The target was a bacterial TonB-dependent receptor plug domain-containing protein. Its site combined a hydrophobic surface, spread over strands, helices and loops, with several charged side chains.

Target sequence: MRIATPLLALLITACATAGGTGSSRDPSVLTQEEIVEANQLNVLDLIRSDRPHWLRIRGSTSLTQEPEIRVYLDGVHAGGVEMLADIATINVEEIHYYDARQAQYRFGVGHVQGAIEVITKRD

Starting nanobody (VHH), numbered sequentially along the chain: QVQLVESGGGLVQPGGSLRLSCAASGFTFRVRPNGWYRQAPGKQRELVARFIGEDMRIYADSVKGRFTISGDNAKNTVYLQMNSLKPEDTAVYYCNATERIGRGSTDFDPYWGQGTQVTVSS

Initially, the binder's CDR2 lay against target Leu73, Met83 and Ile87, its framework covered target Val76 and Ala78, and its CDR3 formed salt bridges with target Glu93 and Arg106. Each design was built on, and compared with, the best so far, called the template. All structures and outcomes came from computational prediction, and none from an assay.

G53D+Y59F+F108W rendered the binder far less potent in prediction. No reliable pose emerged. Binder Phe108 had packed against target Asp74, Gly75 and Ile119, where a larger indole may have fitted poorly, although the replacements were not tested separately.

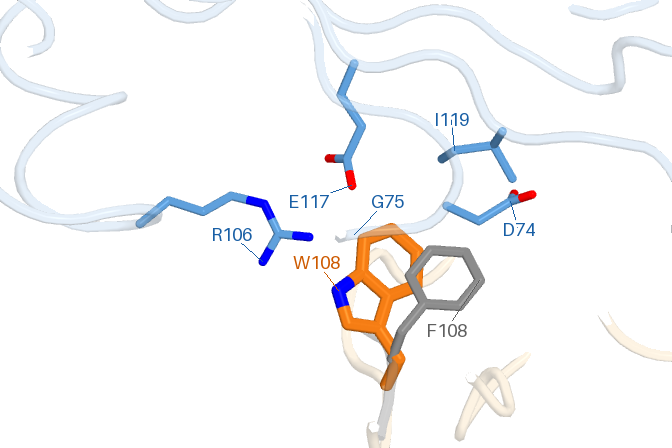
F108W beside target Asp74, Gly75 and Ile119, with the old side chain gray, the new one orange and target residues blue. Throughout, dashed lines are the polar contacts of just the one model drawn; the text counts only contacts that most of the models share.

Swapped into the template, R32Q+M56L+R103P+T106R boosted predicted binding, and this design became the template. Binder Arg106 gave up threonine's contacts with target Ile119 and Arg106, kept target His96 and formed a salt bridge with target Glu94. Binder Leu56 added target Asn91 to methionine's packing on Ile87 and Ala88. Either gain may have helped, whereas binder Gln32 and Pro103 made no lasting contact.

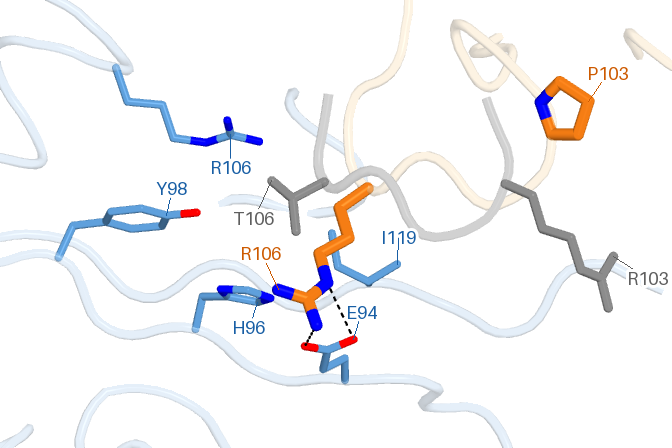
T106R+R103P with target Glu94, His96 and Ile119.

Predicted affinity following R30S+R100K+F108Y turned out lower. Binder Tyr108 hydrogen-bonded to target Glu117 and the Asp74 and Gly75 backbone, but lost phenylalanine's packing on Ile119 and Arg122. Binder Lys100, although still positive, lacked arginine's salt bridge to target Glu93, suggesting that reach and geometry mattered alongside charge.

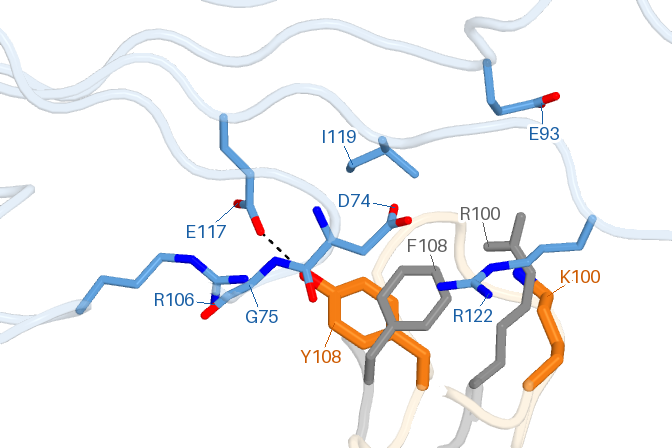
F108Y+R100K with target Asp74, Glu93 and Glu117.

With R106P+F108Y, computed affinity worsened greatly. Binder Pro106 made a backbone hydrogen bond to target Arg106 in place of the contacts with Glu94 and His96, and binder Tyr108 found no stable partner. The salt bridge to target Glu93 also disappeared, perhaps because proline's restricted backbone reshaped CDR3.

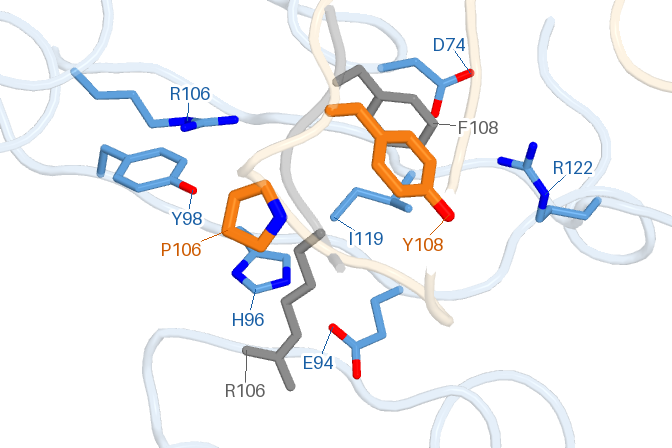
R106P+F108Y with target Glu94, His96 and Arg106.

L56I+T98I+P110G rendered the modelled binder less potent. Binder Ile56, branched close to its backbone, only grazed target Asn91 and left Ile87 and Ala88. Binder Ile98 packed against target Asp74 but lacked threonine's hydrogen bond to Arg122. CDR3 also lost its salt bridges, possibly reflecting a loop loosened by glycine.

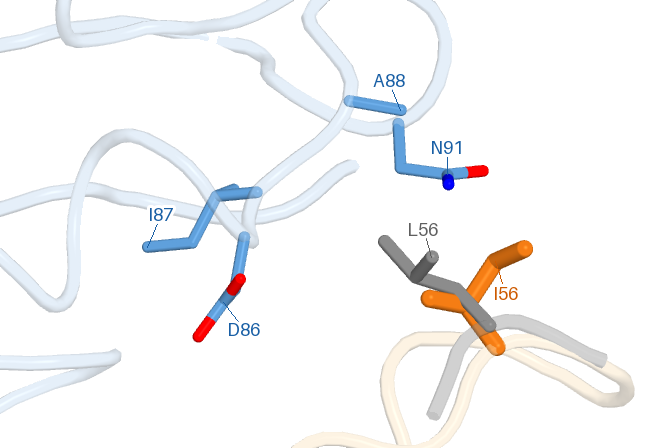
L56I with target Ile87, Ala88 and Asn91.

Introduced into the template, E54P+Y59I+F108L impaired predicted binding. Binder Leu108 retained target Asp74 but no longer reached Ile119 or Arg122, suggesting that a smaller aliphatic group could not replace the ring. Binder positions 54 and 59 had little or no contact before or after.

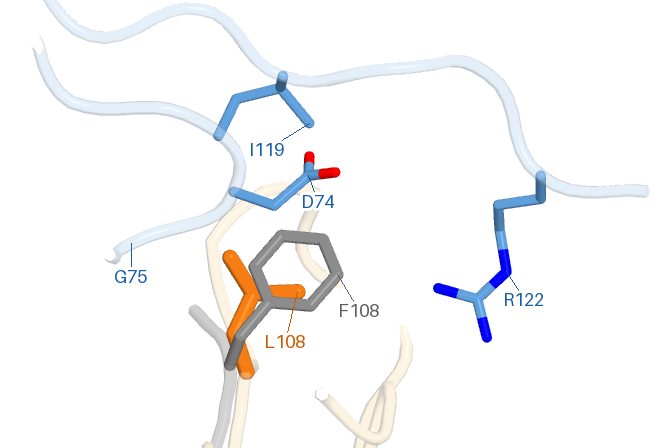
F108L with target Asp74, Ile119 and Arg122.

Modelled affinity following N34M+E54P+L56F+T98N was lower. Binder Phe56 exchanged target Ala88 for Thr120, and binder Asn98 hydrogen-bonded to the target Asp74 backbone instead of Arg122. Binder Ile52 lost target Ile87, so the bulkier ring may have disturbed neighbouring CDR2 packing.

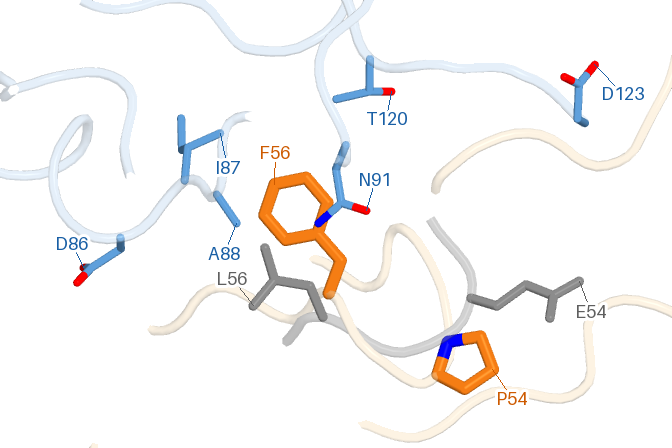
L56F+E54P with target Ile87, Asn91 and Thr120.

For F108V+P110Y, predicted affinity worsened sharply. Binder Val108 merely brushed target Arg122, abandoning Asp74 and Ile119. Binder Tyr110 packed against target Asp74, but this relocated ring apparently could not compensate, and the salt bridges to target Glu93 and Arg106 were lost.

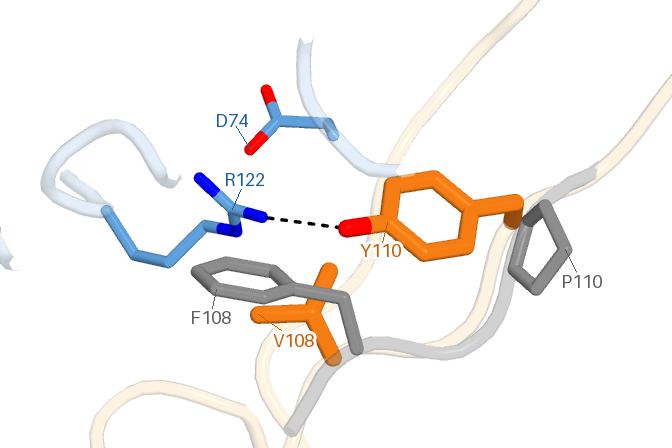
F108V+P110Y with target Asp74 and Arg122, the old binder superposed on the new pose.

R50Y+T98W rendered the binder much less potent in the model. Binder Tyr50 kept target Leu73 but, being neutral, lost arginine's salt bridge to Asp74. Binder Trp98 traded the hydrogen bond to target Arg122 for packing on Gly75 and Val76. Altered CDR2 contacts suggested that the added bulk shifted the binder.

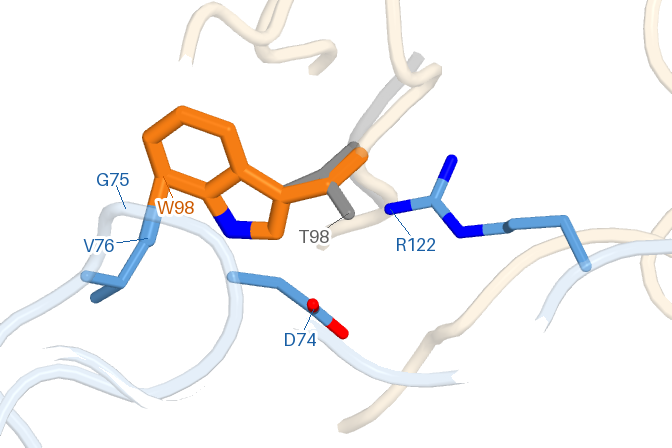
T98W with target Gly75, Val76 and Arg122.

Placed in the template, R50E+I52D+L56W+F108H severely impaired predicted binding. The complex could not be modelled reliably. Judging from the template, binder Glu50 would have faced the like charge of target Asp74, and binder Asp52 would have put a carboxylate against hydrophobic target Ile87.

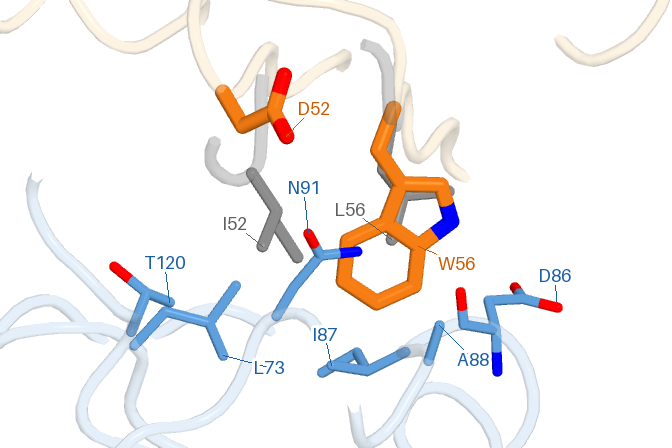
L56W+I52D overlaid on the earlier pose, with target Leu73, Ile87 and Asn91.

Computed affinity following I52Q+T98E turned out far lower. With no dependable pose, the new contacts were unknown. Binder Ile52 had rested on target Ile87, Asn91 and Thr120, packing that polar glutamine may have weakened, while binder Glu98 may have been repelled by target Asp74.

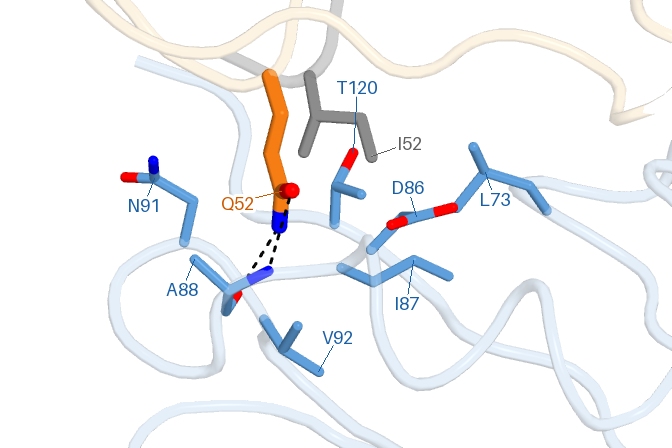
I52Q with target Ile87, Asn91 and Thr120.

With R30W+I52V+E54D+I58V, expected affinity fell steeply. The shorter binder Val52 lost target Ile87, whereas binder Val58 retained target Met83 and Asp86, and binder positions 30 and 54 stayed off the interface. Binder Leu56 also lost target Asn91, but these modest differences did not fully explain so large a decline.

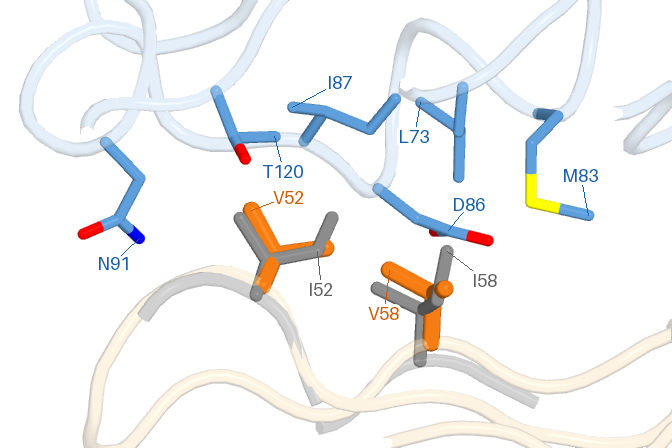
I52V+I58V with target Met83, Asp86 and Ile87.

Y59W+T98D+R100N left the binder far less potent in prediction. No credible binding arrangement was found. Neutral Asn100 in the binder could not have kept the salt bridge to target Glu93, and binder Asp98 replaced the hydrogen-bond partner of target Arg122 with an acid, possibly too near Asp74.

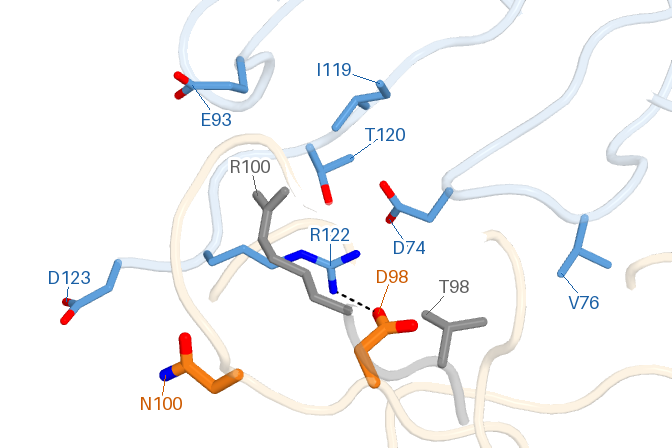
T98D+R100N with target Asp74, Glu93 and Arg122.

Swapped into the template, P33G+I58L+G102R boosted computed binding, and the design was carried forward. Binder Leu58 added target Ile87 to isoleucine's contacts with Met83 and Asp86. Binder Gly33 only skimmed target Arg122 but may have freed adjacent binder Gln32 to pack there. Binder Tyr37 regained a hydrogen bond to the target His77 backbone, while binder Arg102 had no persistent partner. No single replacement could be credited.

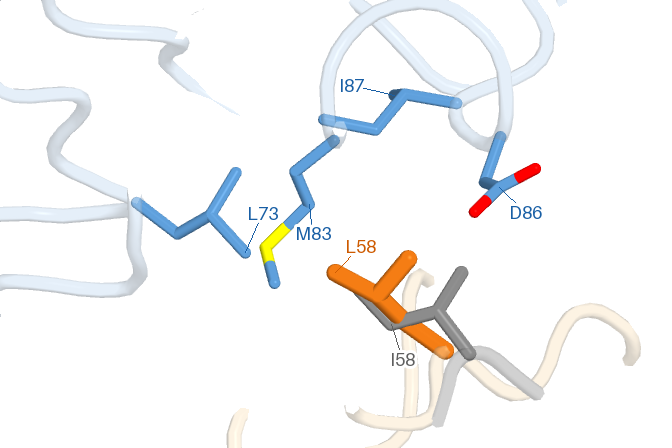
I58L with target Met83, Asp86 and Ile87.

Predicted affinity following L56V+N96Q+F108S+P110Q was much lower. Binder Val56 withdrew from target Ile87 and Ala88, and binder Ser108 lost all of the ring's packing. Both glutamines touched the target only lightly, so reduced coverage by CDR2 and CDR3 was a plausible cause.

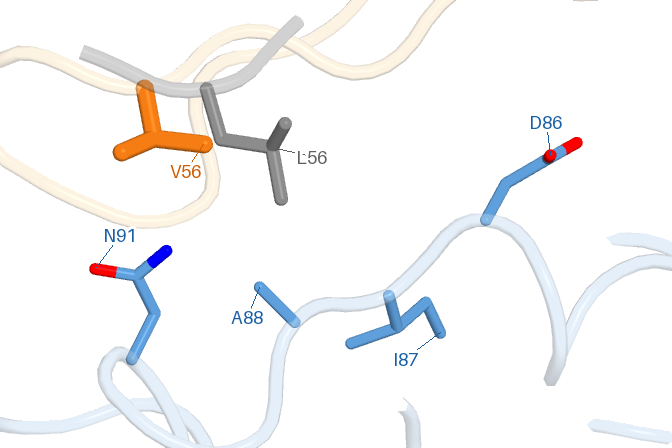
L56V with target Ile87, Ala88 and Asn91.

With L58I+E99Q+I101V, modelled affinity was roughly maintained, and the template was retained. Binder Ile58 kept target Met83 and Asp86 but lost Ile87, as did binder Ile52 and Leu56. The CDR3 replacements made little or no contact. This suggested that leucine at binder position 58 did not alone account for the earlier gain.

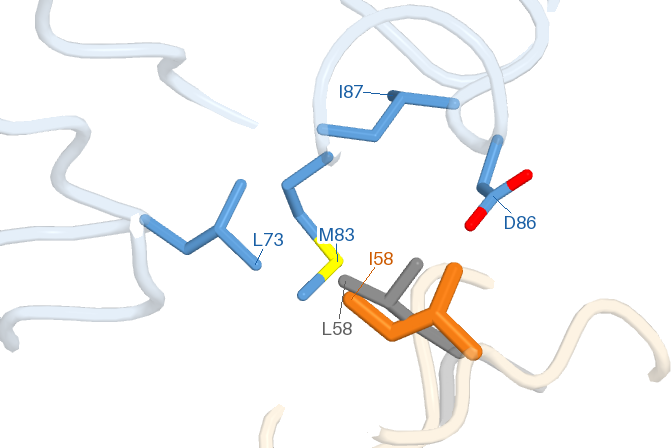
L58I with target Met83, Asp86 and Ile87.

G53T+L56N rendered the binder more potent in prediction, and the design became the template. Where binder Leu56 had only packed on target Ile87 and Ala88, asparagine kept the Ala88 packing and hydrogen-bonded to target Asn91 and the backbone of Asp86 and Ala88. An amide, both donor and acceptor, plausibly suited these polar groups, although binder Thr53, newly grazing target Asn91, may have contributed.

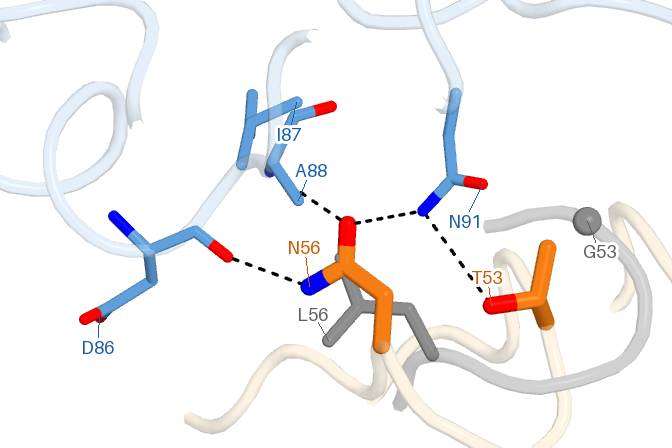
L56N+G53T with target Asp86, Ala88 and Asn91.

This design was the best overall and was predicted, with a confidently modelled interface, to bind far better than the start. It carried R32Q+P33G+G53T+M56N+I58L+G102R+R103P+T106R.

Final sequence: QVQLVESGGGLVQPGGSLRLSCAASGFTFRVQGNGWYRQAPGKQRELVARFITEDNRLYADSVKGRFTISGDNAKNTVYLQMNSLKPEDTAVYYCNATERIRPGSRDFDPYWGQGTQVTVSS

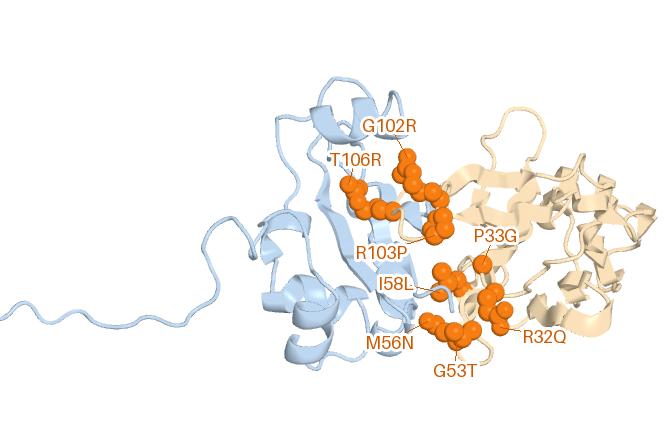
The final complex, with the target pale blue, the binder pale orange and side chains differing from the start as orange spheres.

Although replacements were always tested in groups, the predictions favoured closely fitted hydrophobic contacts: binder Phe108 on target Asp74 and Ile119, binder Ile52 on target Leu73 and Ile87, and leucine or isoleucine at binder position 58 on target Met83. The binder's framework residues Tyr37, Leu47, Lys64 and Trp112 also supported the interface but were never varied. Among polar contacts, the predictions favoured binder Asn56 beside target Ala88 and Asn91, binder Thr98 on target Arg122, binder Arg100 on target Glu93, and the unvaried binder Asp107 on target Arg106, with arginine at binder positions 50 and 106. They disfavoured designs with acids at binder positions 50, 52 or 98, a shorter or polar residue at 52, aromatic or beta-branched residues at 56, proline at 106, or any tested replacement of binder Thr98, Arg100 or Phe108.